# Reshaping a minibinder for a catshark aggregation factor-like protein

The surface covered by this binder centered on an exposed β-strand, with hydrophobic side chains near one end and a positively charged loop at the other. It belonged to hemagglutinin/amebocyte aggregation factor-like isoform X1 from the catshark Scyliorhinus torazame. Every structure and binding outcome here was predicted by computer, and none was measured in an assay.

Target sequence: MPGVRVVGLFLCVLLARQGAPFDDPEKRWLIEDSIGMSYVCPRGGSISVIVSQLSNITRDRVWDFACKASFRGIINCSWSDYVNNYDEGVHFSCPSESLISGVQNMRSLTHKQRKWKFQCCGRFSVCFANCVWTQYVNRADEYFSWLVPGDFYLVGIGSSNGEVSALHQWQYRYCVMFPTVMPVI

Starting minibinder, 67 residues: MLELPDGRLYTYEEAEAIRDALRDALGDDSAVSFWFLLKLDDEGRERVAAIRVYGPADPEAIARAAR

The binder's first strand paired with the target's backbone at Ile35, Gly36 and Ser38, while its first helix approached the target's Arg43. Each round mutated the parent sequence, meaning the best design up to that point.

## Round 1: Leu37Gln and Leu38Asn

In the binder's first strand, Leu37 grazed target Ile31, Ser34 and Gly36. Leu38 made backbone hydrogen bonds with target Ile35 and Gly36 and packed against Gly36, Met37, Gln104 and Met106.

After both mutations, predicted affinity was far lower, and the parent stayed. No reliable pose emerged. A polar amide probably suited the pair of methionines poorly, though either mutation could have contributed.

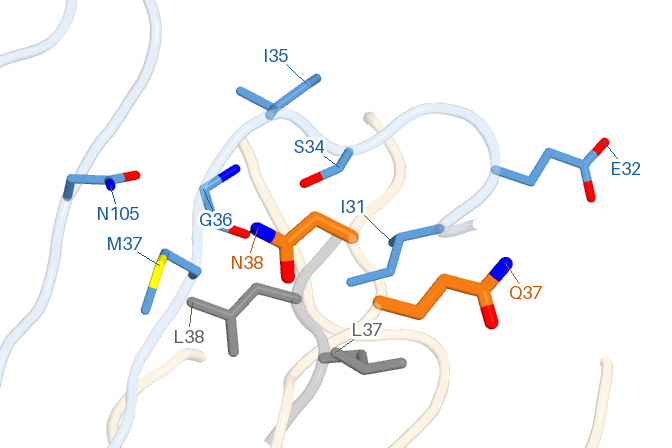
Leu38Asn and Leu37Gln near target Ile35, Gly36 and Met37, with old side chains gray, new ones orange and target residues blue. Only one of the repeated predictions is pictured each time, with dashes for its possible hydrogen bonds; the description keeps to bonds found in a majority of the models.

## Round 2: Met1Val and Leu40Trp

The binder's Met1 shared a backbone hydrogen bond with target Leu14, and Leu40, in the first strand, rested on target Ile35 and Met106.

The pair was predicted to be unfavorable and was dropped. The model could not place this variant with confidence. Tryptophan may have been too bulky for leucine's spot, but it was not tested alone.

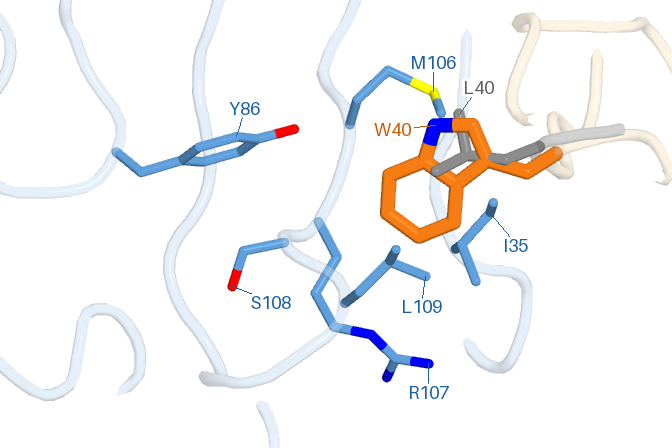
Leu40Trp beside target Ile35, Met106 and Leu109.

## Round 3: Glu46Trp

Glu46, in the binder's second strand, hydrogen-bonded to target Tyr82 and lay against both that residue and Met106.

The modeling suggested that tryptophan loosened binding greatly, so glutamate remained. The pose was too uncertain to read. A large indole cannot accept hydrogen bonds as a carboxylate does, which plausibly mattered beside the tyrosine hydroxyl.

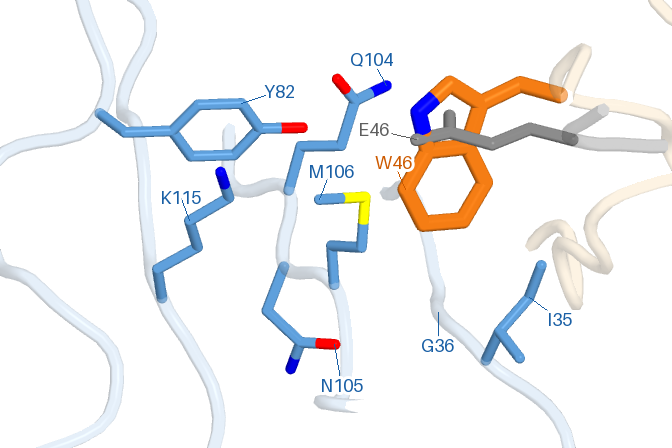
Glu46Trp with target Tyr82, Met106 and Lys115.

## Round 4: Phe34Leu and Leu37Ala

Both first-strand residues made only glancing contact: Phe34 with target Ser38, Tyr39 and Val40, and Leu37 with target Ile31, Ser34 and Gly36.

With both trimmed, predicted affinity was about the same, and the parent stood. The smaller residues still skimmed the surface, and the binder shifted, trading some contacts for others. Neither original side chain seemed to carry much load.

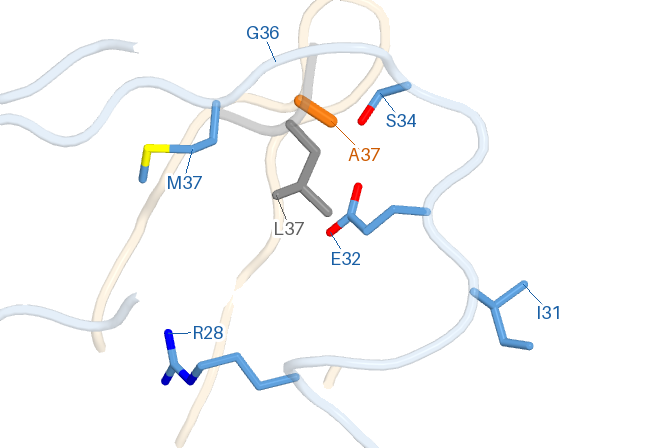
Leu37Ala near target Ile31, Ser34 and Gly36.

## Round 5: Asp24Arg

Asp24, in the binder's first helix, had no consistent contact with the target.

Reversing its charge had essentially no predicted effect and was not adopted. The pose moved, but arginine found no steady partner either, which probably explained the indifference.

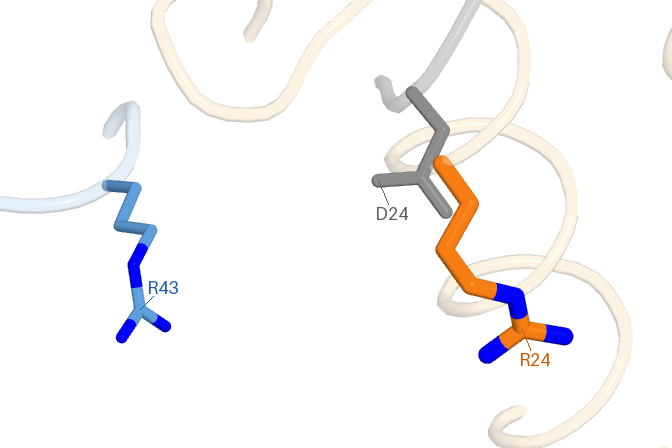
Asp24Arg and target Arg43.

## Round 6: Met1Asp and Trp35Val

The binder's Met1 hydrogen-bonded to the backbone of target Leu14. Trp35, in the first strand, spread across target Met37, Tyr39, Asp64 and Phe65.

The modeled complex suggested little change in binding, and the parent was retained. In a shifted pose, Asp1 formed a salt bridge with target Arg5, while Val35 kept only Met37 and Tyr39. Either the large ring contributed little or the new bridge offset its loss.

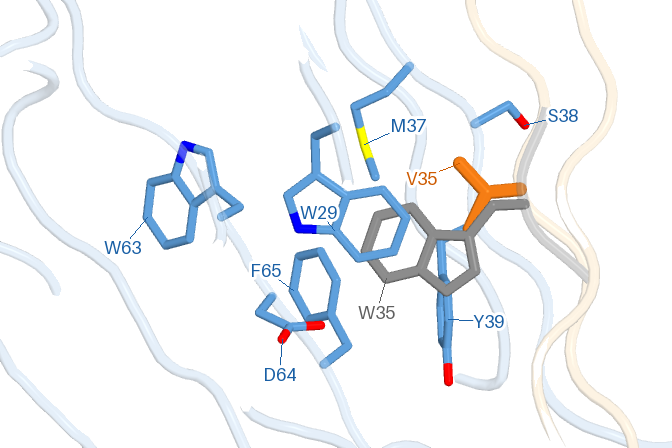
Trp35Val among target Met37, Tyr39, Asp64 and Phe65.

## Round 7: Trp35Asn

This mutation changed only the binder's Trp35, which covered target Met37, Tyr39, Asp64 and Phe65.

With asparagine there, predicted affinity was far higher, and the variant became the parent sequence. The binder repositioned, and Asn35 hydrogen-bonded to the backbone of target Leu30 and Ser38 while packing on Leu30 and Met37. A short amide could apparently satisfy exposed backbone groups in a way that neither tryptophan nor valine had.

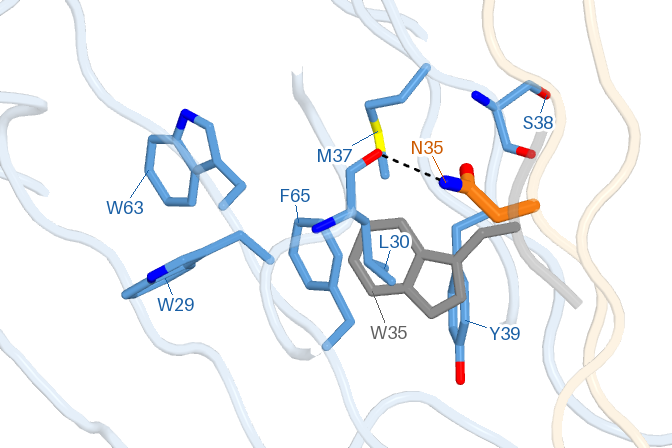
Trp35Asn with target Leu30, Met37, Ser38 and Tyr39.

## Round 8: Asn35Glu and Leu38Val

The binder's Asn35 bonded to the backbone of target Leu30 and Ser38. Leu38 paired with the target strand and reached Met37, Ser38, Gln104 and Met106.

This combination was computed to be strongly unfavorable and was discarded. No dependable pose was found. Glutamate lacks asparagine's side-chain hydrogen bond donor, and valine is shorter than leucine, so both could have cost something.

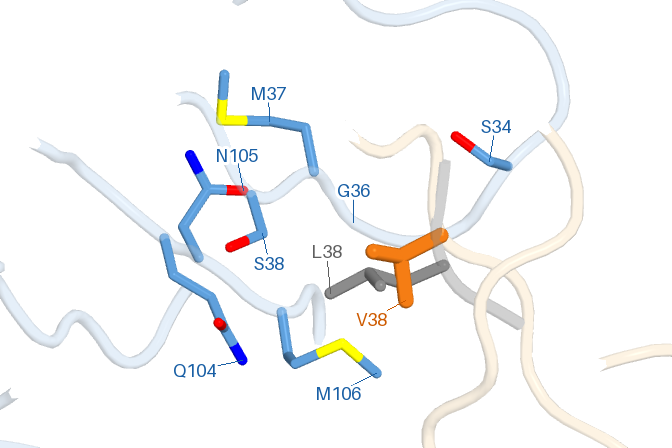
Leu38Val near target Met37, Gln104 and Met106, with the variant laid onto the earlier design's pose.

## Round 9: Arg23Trp and Tyr54Phe

Arg23, in the binder's first helix, hydrogen-bonded to the backbone of target Cys41 but pressed against Arg43, another positive charge. Tyr54, in the second strand, leaned on target Leu30.

The model suggested that the pair tightened binding, and both were carried forward. In the adjusted pose, Trp23 packed on target Val40, Pro42 and Arg43 and hydrogen-bonded with Arg43 through the backbone. Phe54 had no steady contact. Exchanging charge repulsion for aromatic packing was a plausible cause, although the mutations were never separated.

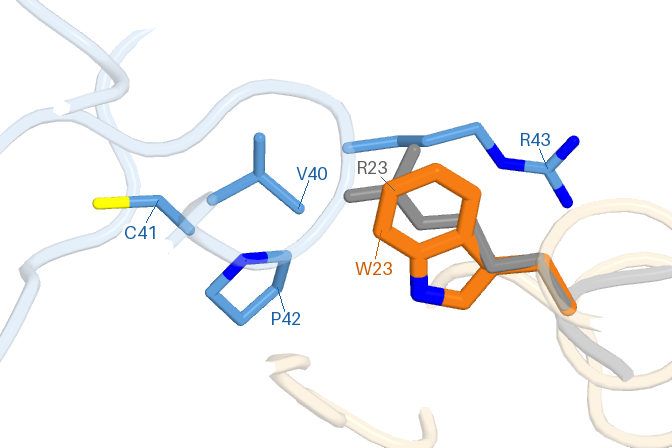
Arg23Trp beside target Val40, Pro42 and Arg43, with the old binder laid onto the new pose.

## Round 10: Ala63Arg

Ala63 sat in the binder's second helix without a lasting target contact.

After the mutation, predicted affinity was roughly unchanged, so alanine stayed. The pose shifted and arginine brushed target Phe22, presumably too lightly to matter.

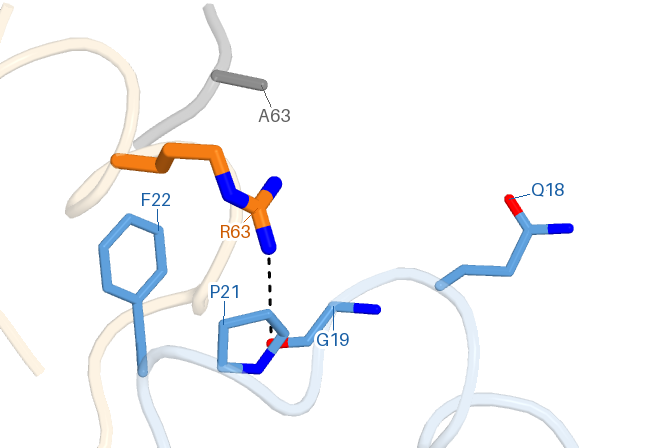
Ala63Arg near target Pro21 and Phe22, with the old binder laid onto the new pose.

## Round 11: Ala31Glu and Leu38Ala

The binder's Ala31, in a loop, just reached target Pro42. Leu38 lay on target Gly36, Met37, Ser38, Gln104 and Met106.

The prediction for this pair was strongly unfavorable, and the parent was kept. In a shifted pose, Glu31 still only skimmed Pro42. Ala38 preserved the backbone hydrogen bonds but packed on Gly36 alone. That lost packing was the likelier cause, suggesting that strand pairing also needed side-chain support.

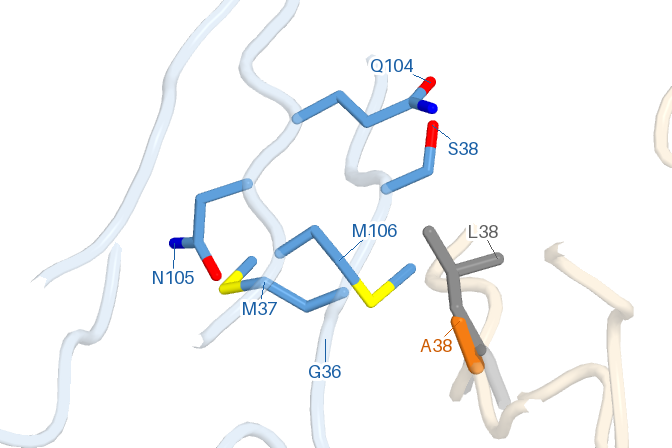
Leu38Ala with target Gly36, Met37, Gln104 and Met106.

## Round 12: Ala25Glu and Pro59Leu

Ala25, in the binder's first helix, had no regular partner, and Pro59, in the second, lightly touched target Cys12.

The modeled complex pointed to tighter binding, making this the new parent. Glu25 remained without steady contact, but Leu59 settled on target Pro42 and Ala66. As the pose shifted, the binder's Ile62 gained packing on target Arg28, Phe65 and Ala66. Leucine may have helped seat the second helix, though glutamate's share was unknown.

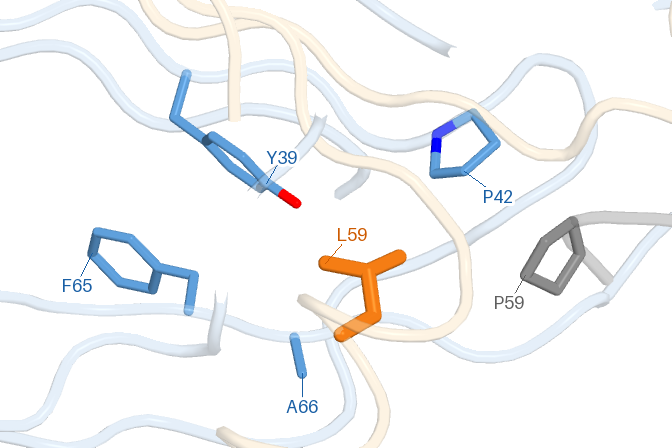
Pro59Leu beside target Pro42, Phe65 and Ala66, with the old binder laid onto the new pose.

## Round 13: Leu4Tyr and Ser33Leu

The binder's Leu4, in a loop, packed on target Phe10. Ser33, in the first strand, hydrogen-bonded to target Tyr39 and nestled against Tyr39, Cys41 and Pro42.

After these mutations, predicted affinity was much lower, and neither was kept. Tyr4 had no steady contact, and Leu33 retained the packing without the hydrogen bond. The binder moved, breaking the salt bridges that its Asp24 and Asp28 had been making with target Arg43. Extra bulk at either position may have dislodged it.

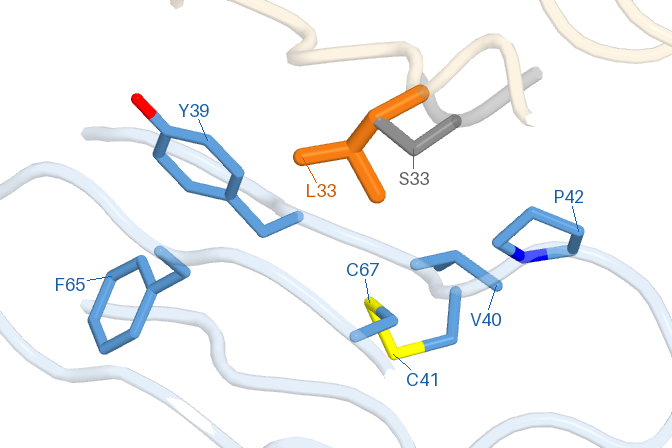
Ser33Leu among target Tyr39, Cys41 and Pro42.

## Round 14: Phe36Leu and Leu38Val

In the binder's first strand, Phe36 paired with and packed on target Ser38, while Leu38 spanned target Gly36, Met37, Ser38, Gln104 and Met106.

The pair was predicted to be unfavorable and was set aside. Leu36 kept phenylalanine's contacts. Val38 held the backbone bonds and both methionines but lost Ser38 and Gln104. Its shorter reach offered one explanation, without excluding a cost from removing the aromatic ring.

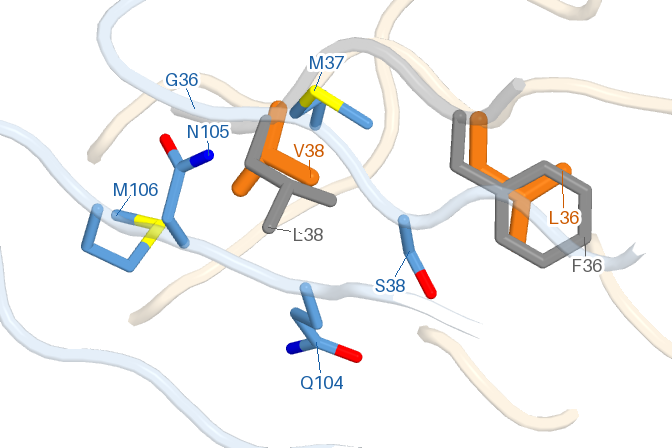
Leu38Val and Phe36Leu near target Ser38, Gln104 and Met106.

## Round 15: Leu26Phe and Asn35Phe

Leu26, in the binder's first helix, grazed target Leu15. Asn35 packed on target Met37 and Tyr39 and hydrogen-bonded to the backbone of Ser38.

The model suggested far looser binding, leaving the parent in place. Phe26 made no steady contact, and Phe35 kept the packing but lost the hydrogen bond. This fitted the earlier advantage of asparagine over tryptophan, although Leu26Phe may also have contributed.

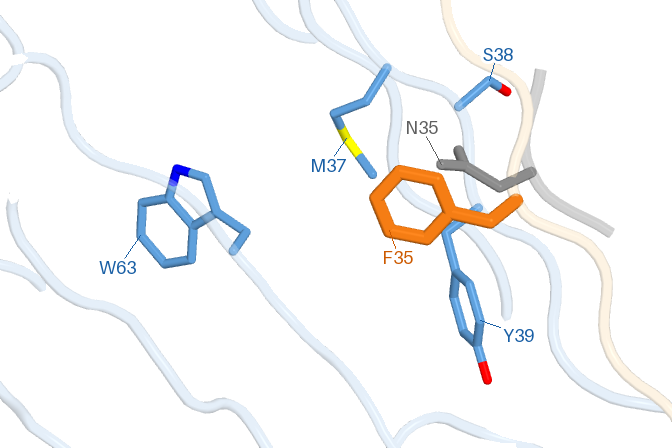
Asn35Phe with target Met37, Ser38 and Tyr39.

## The resulting design

The best design came from round 12 and carried Arg23Trp, Ala25Glu, Trp35Asn, Tyr54Phe and Pro59Leu. It was predicted to bind far better than the starting minibinder, with a confidently modeled interface.

Final sequence: MLELPDGRLYTYEEAEAIRDALWDELGDDSAVSFNFLLKLDDEGRERVAAIRVFGPADLEAIARAAR

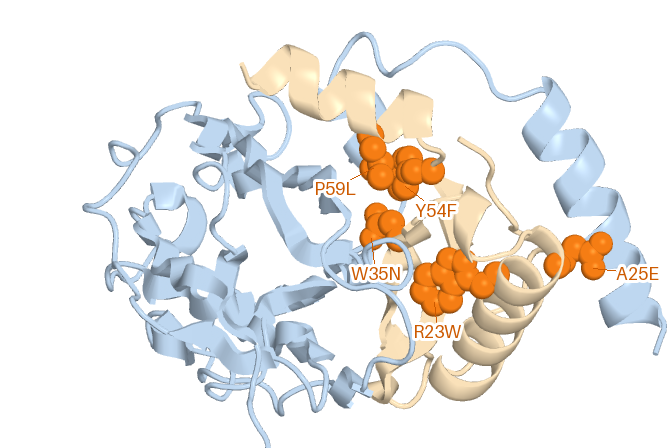
The whole final complex, with the target pale blue, the binder pale orange and side chains that differ from the start as orange spheres.

## What this target wants from a binder

The predictions favored a binder strand paired along target Ile35 to Val40, with asparagine at binder position 35 bonding to the backbone of target Ser38. They also favored leucine at binder position 38, covering target Met37, Gln104 and Met106. Every variant with a shorter or polar residue at 38 fared worse, though each carried a second mutation.

At one end of that strand, the models preferred the binder's Glu46 beside target Tyr82 and, less certainly, Leu40 against target Ile35 and Met106. At the other, evidence from paired mutations favored the binder's Trp23 against target Arg43, its small, polar Ser33 beside target Tyr39, and its hydrophobic Leu59 on target Pro42 and Ala66. The binder's Asp24 and Asp28 supplied negative charge around Arg43.

The predictions argued against large aromatics at binder positions 35 and 46, and more tentatively against tryptophan at 40 or a positive charge pressed against the target's Arg43.